Researcher: The target is an S-adenosyl-L-methionine methyltransferase from Pseudomonadota.

Target sequence: MSRLDSFIRRVSAQRDCLNAAAELIRDVPGPVLEFGLGNGRTYDHLRMLFPERLIYVFERQVAAHPDCVPPDECLLLGDLRETLDTAGEVIGAPAALAHIDIGSGDPAANAELAAFLAPRLRRLMAPGGVVVSDQDLGVPEWEALRPPPSVRPGRYFMARV

Starting minibinder: MSEEEKLKKLYKEVWRLVTIALYKIQFKLHLIAKKSGEEQAEAIKELAKEVKEILSELIKKILEKIEKV

A model of the two together, with the target as the first chain:
């Protein structure tokens, strides 16, 4: 498998999981949370899926093209360990969807960040909302959902809050 | 900042505040719809008070934004 094939598979999985999540939350009110902006591809896709929802983005440093950067009011800029403390006030309502894209090449660091994020995300989410994550957040109260058939098992995690 | 830029910023900020208030009300209605019987009836009785609180805070926040223009 080429590096290009791996990239296409990864971005296709993200898109397909987000498309499925959009259907699952159609009757759940609330904003969308995007953890990780990168170059802004999935944020741009979320804007297309949810033109009338607020989308809040958590990111340490903005590197995306200016067209794919949220308004200041919807950007929680900084270290996640700091921005999560005030996230509830900024977001203002329970979230219908959270997309977690925080993985690095360091599995131990990924696990530590996921363990930090999970209990805090729990408090931000609306009952009946959906979480799409590149990390296993390990929240036993959430119902594990099967990702779309196009997504390889164990690559992405979907859960109902 | 130009007057046009100030107005665009105010528009976006007010839109965000109104949207958040809408989400709060929608969420309360969503939870009420999942109840039944006396539980639902009691939740409906409390709804007017909760909506008044949400809208009062919205009005306060909007006026604060307008004053800062």
């Amino acid at each position: 498998m080429s590096r290009l094939d791996s990239f296409i598979r990864r971005v296709s999985a993200q898109r397909d999981c987000l498309n499925a999540a959009a259907e699952l939350i159609r009757d759940v009110p609330g904003p969308v949370l995007e953890f990780g902006l990168g170059n802004g591809r999935t944020y741009d896709h979320l804007r297309m899926l949810f033109p009338e929802r607020l989308i809040y983005v958590f990111e340490r440093q903005v590197a995306a093209h200016p067209d794919c950067v949220p308004p200041d009011e919807c950007l929680l800029l900084g270290d996640l360990r700091e921005t999560l403390d005030t996230a509830g006030e900024v977001i203002g309502a329970p979230a219908a969807l959270a997309h977690i894209d925080i993985g690095s090449g360091d599995p131990a660091a990924n696990a530590e960040l996921a363990a930090f994020l999970a209990p805090r995300l729990r408090r931000l989410m609306a009952p009946g909302g959906v979480v799409v994550s590149d990390q296993d957040l390990g929240v036993p109260e959430w119902e594990a959902l099967r990702p779309p058939p196009s997504v390889r098992p164990g690559r992405y995690f979907m859960a109902r809050v | 900042m130009s007057e046009e830029e100030k107005l665009k910023k105010l528009y976006k900020e007010v839109w965000r505040l109104v949207t958040i208030a809408l989400y709060k009300i929608q969420f309360k209605l969503h939870l009420i719809a999942k109840k039944s019987g006396e539980e639902q009836a009691e939740a409906i009785k409390e709804l007017a008070k909760e909506v008044k609180e949400i809208l009062s805070e919205l009005i306060k926040k909007i006026l604060e934004k307008i004053e800062k223009v």

Modeller: Every structure and outcome here is a computed prediction, with nothing measured in a lab.

Researcher: What happens with R16K, Y23Q and F27L in the binder's first helix?

Modeller: R16 touches target L54 and E73 and hydrogen-bonds to Y56 and the V90 backbone. Y23 lies against target G30, P31, L54 and A93, hydrogen-bonding to the L54 backbone, while F27 covers target P29, P94, A126 and P127. This candidate is predicted to bind far more weakly than the start. It has no reliable placement, and no single replacement can be blamed.

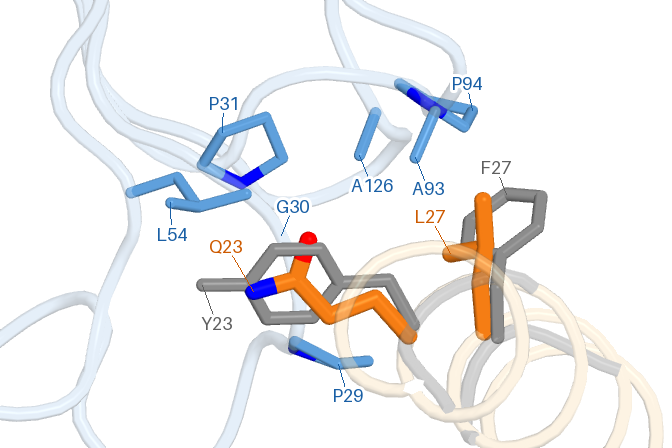
Y23Q and F27L near target P29, P31, L54 and P94, with old side chains gray, new ones orange and target residues blue. In every panel, a dashed line is a polar contact in that particular model; some don't hold up in repeat predictions, and the text doesn't count them.

Researcher: What about H30F?

Modeller: H30 rests on P29 in a target loop. The candidate is expected to be a stronger binder and becomes the best design so far. Phenylalanine keeps that contact, and its nonpolar ring probably suits proline better than histidine's polar one.

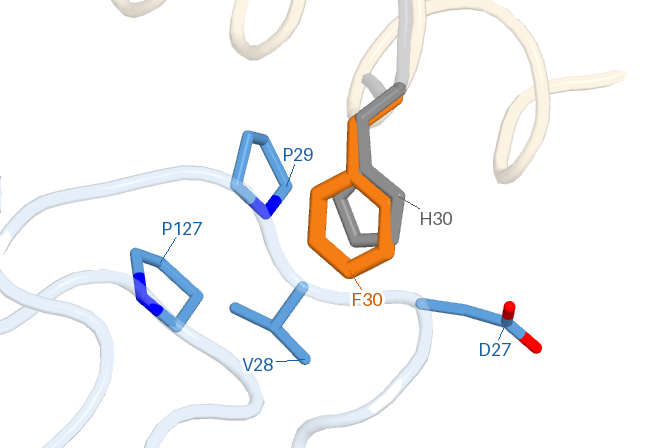
H30F beside target V28, P29 and P127.

Researcher: And F30S?

Modeller: This replaces the ring on target P29. Predicted binding is much weaker. No dependable pose emerges, perhaps because serine is too small to cover the proline.

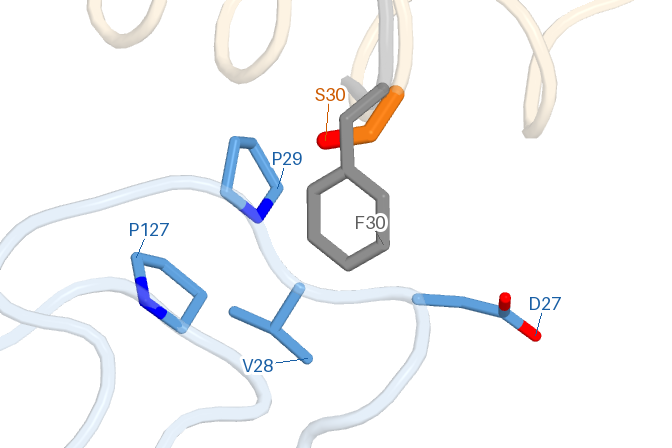
F30S overlaid on the earlier pose, near target V28 and P29.

Researcher: How do K12Y, Y23H and F27Y fare together?

Modeller: K12 grazes target E73, Y23 lies across target G30, P31, L54 and A93, and F27 covers the proline-rich patch. We expect a far weaker binder. Its position is uncertain, and the three effects cannot be separated.

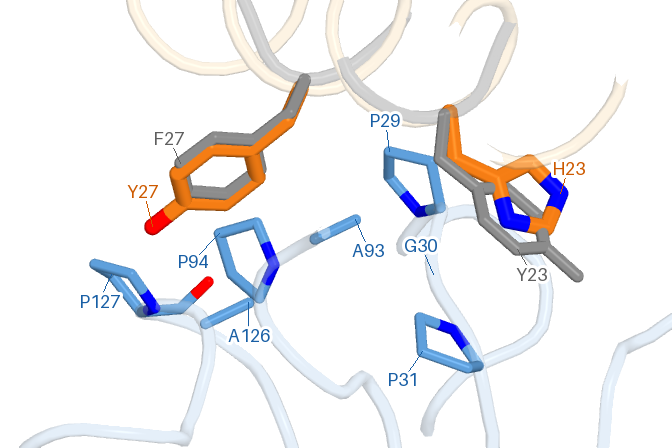
Y23H and F27Y overlaid on the earlier pose, near target P29, P31 and P94.

Researcher: What does K24Q do?

Modeller: K24 only brushes target G92. The candidate is predicted to bind about as tightly as the best design so far, so the lysine stays. Glutamine hydrogen-bonds to the G92 backbone, without evident benefit.

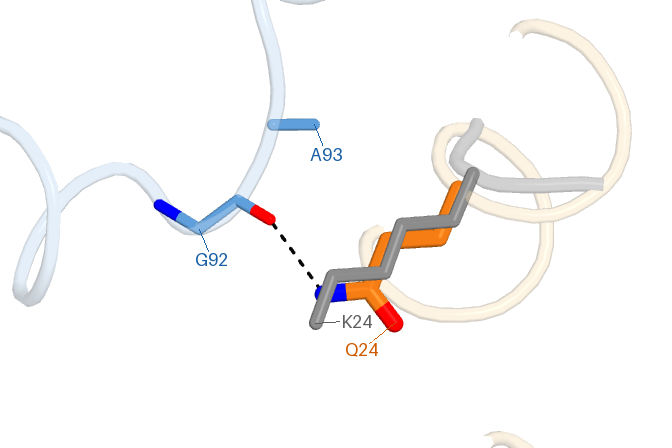
K24Q beside target G92 and A93.

Researcher: Suppose we combine I20F, K24L and F27L.

Modeller: I20 sits on target G92, K24 skims it, and F27 meets target P29, P94, A126 and P127. This candidate is expected to be a much weaker binder. With no trustworthy pose, crowding at position 20 and lost coverage at 27 are only possibilities.

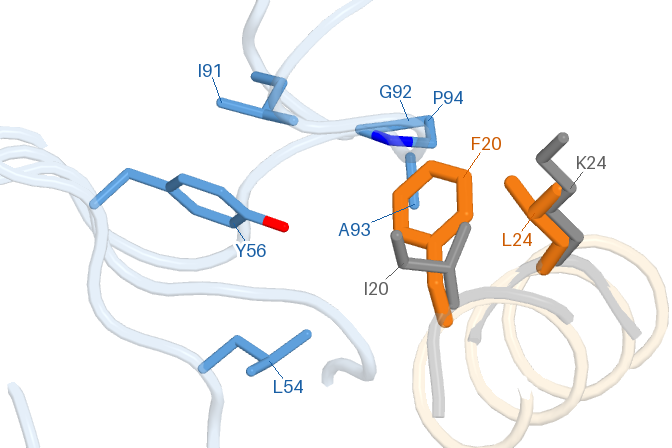
I20F and K24L overlaid on the earlier pose, near target I91, G92 and A93.

Researcher: And I20M alone?

Modeller: Isoleucine contacts target G92. With methionine, the design is predicted to bind far more weakly and has no clear placement. Glycine leaves the target backbone exposed, and a compact, branched side chain may fit there better than a long, flexible one.

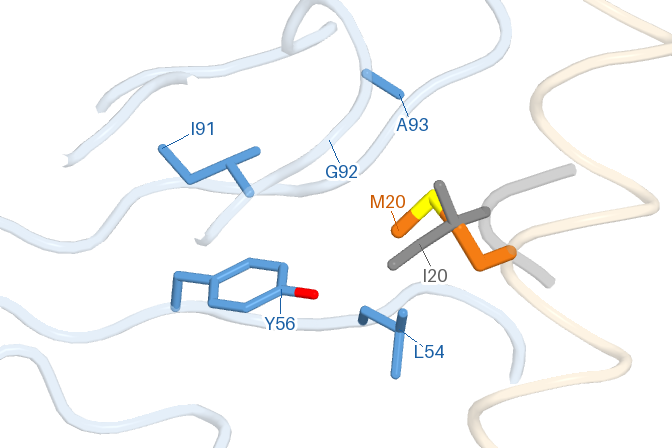
I20M near target L54, I91 and G92.

Researcher: What about Y23Q by itself?

Modeller: Tyrosine touches target G30, P31, L54 and A93 and hydrogen-bonds to the L54 backbone. A much weaker binder is expected. The pose is unresolved, but glutamine apparently cannot stand in for tyrosine in this design.

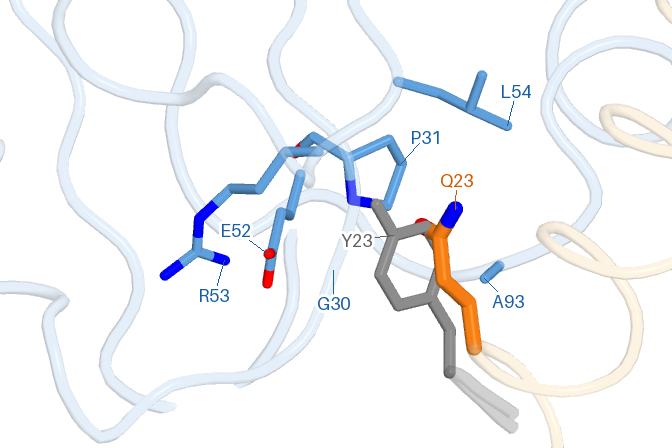
Y23Q near target G30, P31, L54 and A93.

Researcher: And Y23H?

Modeller: It replaces the same tyrosine, with the same contacts. This candidate is also predicted to bind far more weakly. Again there is no credible pose, which suggests that an aromatic ring alone is not enough.

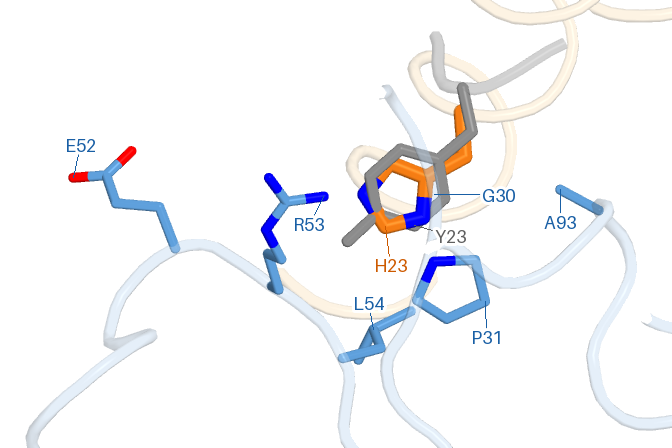
Y23H near target G30, P31, L54 and A93.

Researcher: How does Q26A fare?

Modeller: Q26 leans on target P29. The candidate is expected to be a weaker binder. Alanine still touches P29, and binder F30 gains target V28, so the contacts don't readily explain the loss. Glutamine may simply cover more of the proline.

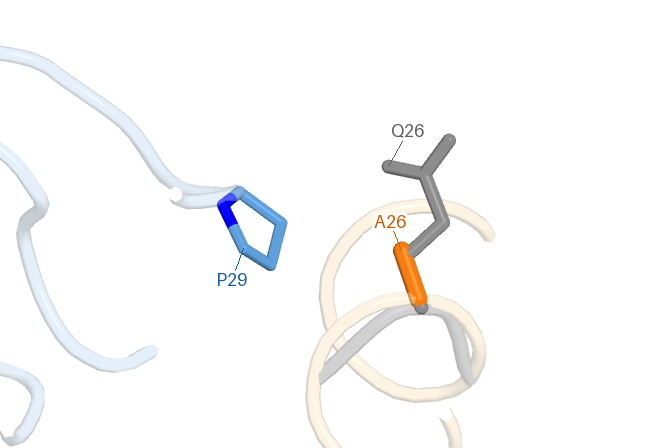
Q26A beside target P29.

Researcher: What about K12E, R16W and Y23Q?

Modeller: K12 grazes target E73, R16 touches target L54 and E73 and hydrogen-bonds to Y56, and Y23 spans the patch around target P31. The prediction is for much weaker binding. No firm pose results. Glutamate could repel E73, but Y23Q alone already causes a large predicted loss.

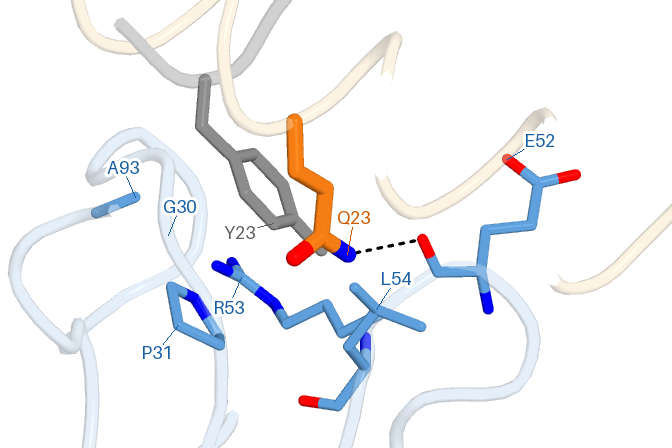
Y23Q near target G30, P31 and L54.

Researcher: And R16Q, Q26M and F27L?

Modeller: R16 reaches target L54, Y56 and E73, while Q26 and F27 share target P29, with F27 extending to P94, A126 and P127. Together, the replacements are expected to give a far weaker binder. Its placement is unreliable, and either end of the interface could be responsible.

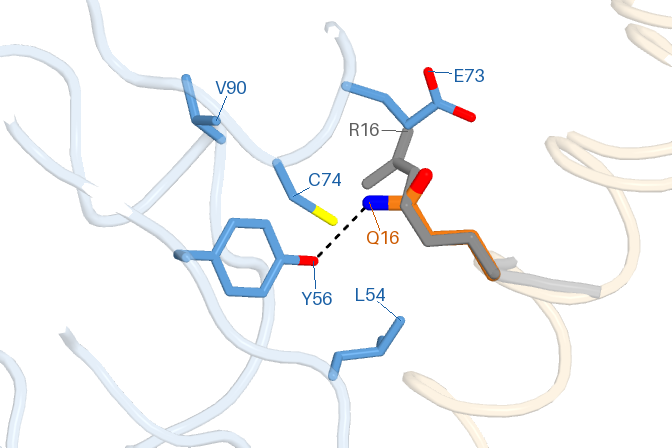
R16Q near target L54, Y56, E73 and V90.

Researcher: What do K12L, Q26R and F30M give?

Modeller: K12 lightly touches target E73, and Q26 and F30 rest on target P29. The candidate is predicted to bind much more weakly. Disturbing both contacts with P29 might matter, though there is no convincing pose to show it.

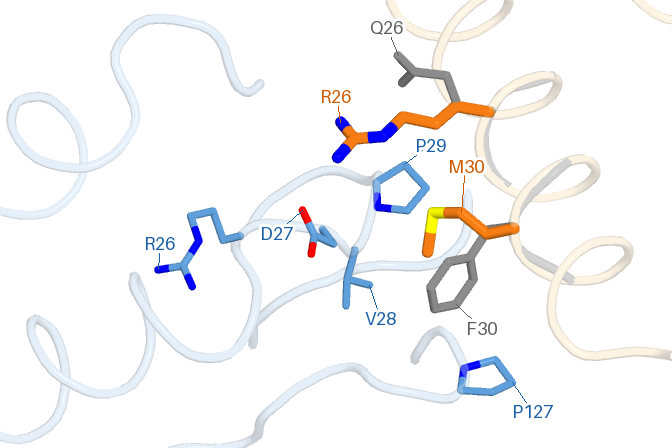
F30M and Q26R overlaid on the earlier pose, near target V28 and P29.

Researcher: How about K12R, Y23D and A48K?

Modeller: K12 skims target E73, Y23 covers target G30, P31, L54 and A93, and A48, in the second helix, has no lasting target contact. This candidate is predicted to bind more tightly and becomes the best design so far. R12 touches target P71 and forms a salt bridge with E73. Binder K9 also pairs with E73, and F30 reaches target V28. D23 touches only target G30, and K48 makes no steady contact. Better charge pairing may offset the lost tyrosine contacts, but no replacement is isolated, and the contacts don't explain why aspartate is tolerated.

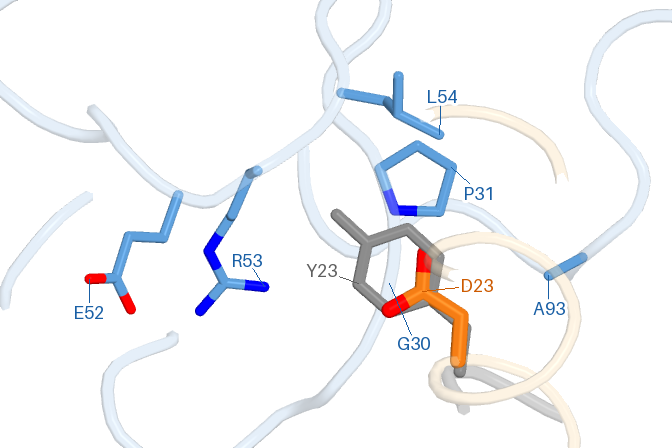
Y23D near target G30, P31 and L54.

Researcher: What happens with W15Y, R16L and I20H?

Modeller: W15 lies on target L54 and I20 on target G92. R16 touches target L54 and E73 and hydrogen-bonds to Y56 and the V90 backbone. The candidate is expected to be a far weaker binder. Y15 merely brushes target P51 and E52, and L16 touches target P71 and E73 without hydrogen bonds. H20 contacts target I91 and G92 and hydrogen-bonds to the I91 backbone, while K24 settles on G92. Binder K9 loses its salt bridge, R12 leaves target P71, and D23 leaves target G30. These losses, with those at L54 and Y56, probably outweigh the gains.

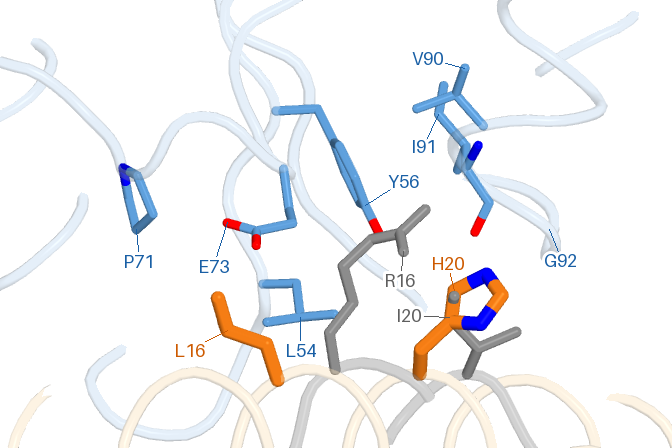
I20H and R16L near target L54, Y56, E73 and I91.

Researcher: And R16E alone?

Modeller: Arginine touches target L54 and E73 and hydrogen-bonds to Y56 and the V90 backbone. With glutamate, the design is predicted to bind far more weakly. No pose is dependable, plausibly because glutamate cannot donate those hydrogen bonds and brings negative charge near E73.

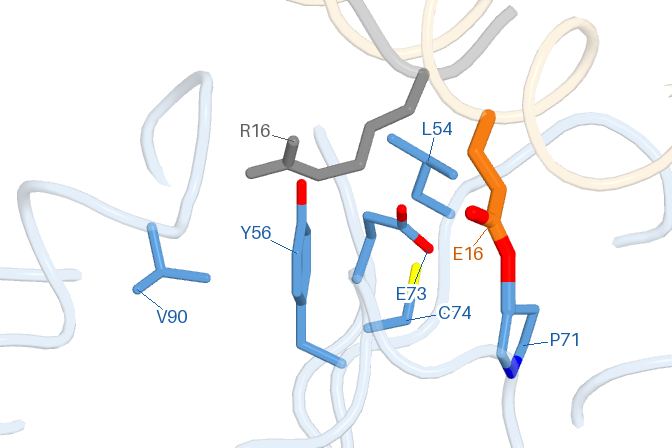
R16E near target Y56, E73 and V90.

Researcher: What does K24Q do in the current design?

Modeller: K24 now grazes target G92 and A93. The candidate is expected to be a stronger binder, and the replacement is kept. Glutamine's amide hydrogen-bonds to the G92 backbone. The same bond brought no clear benefit earlier, so its value may depend on the intervening replacements, such as neighbouring Y23D.

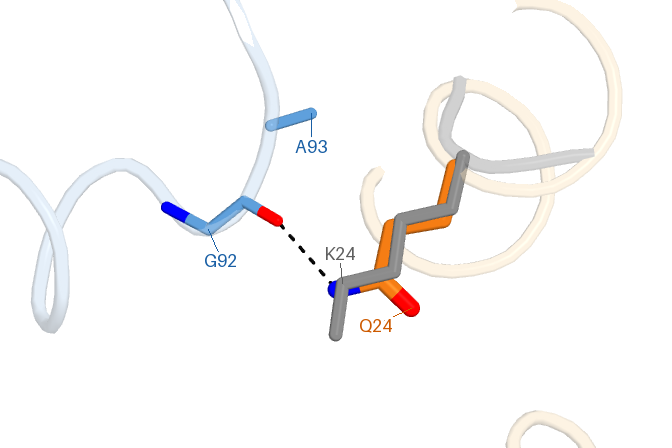
K24Q beside target G92 and A93.

Researcher: Which design is best overall?

Modeller: That last candidate, which carries K12R, Y23D, K24Q, H30F and A48K. It has a confidently modelled interface and is predicted to bind far more tightly than the start.

Its sequence: MSEEEKLKKLYREVWRLVTIALDQIQFKLFLIAKKSGEEQAEAIKELKKEVKEILSELIKKILEKIEKV

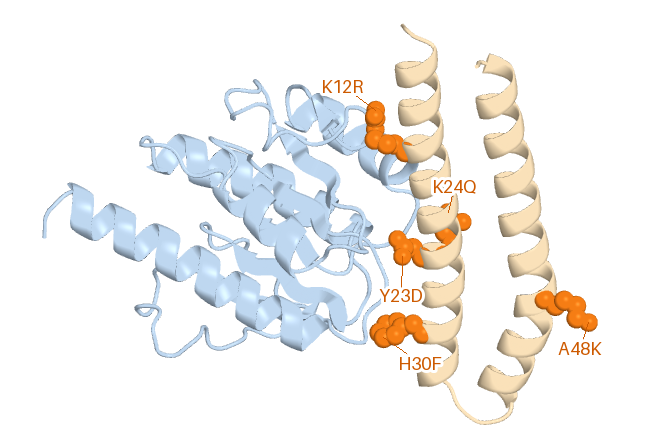
The final complex, with the target pale blue, the binder pale orange and side chains differing from the start as orange spheres.

Researcher: What does this target want from a binder?

Modeller: The predictions favor one helix spanning an acidic patch and proline-rich loops. Near target E73, they favor arginine at binder position 16, which also hydrogen-bonds to target Y56 and the V90 backbone. Arginine suits position 12 too, though it appears only in combination. Binder W15 and T19 cover target L54, while branched I20 and hydrogen-bonding Q24 meet target G92. Around the target's prolines, the predictions favor Q26 and phenylalanines at 27 and 30, although F27 is never varied alone. Position 23 accepts tyrosine, or aspartate alongside K12R and A48K. The predictions argue against glutamate at 16, methionine at 20, glutamine or histidine at 23, alanine at 26 and serine at 30.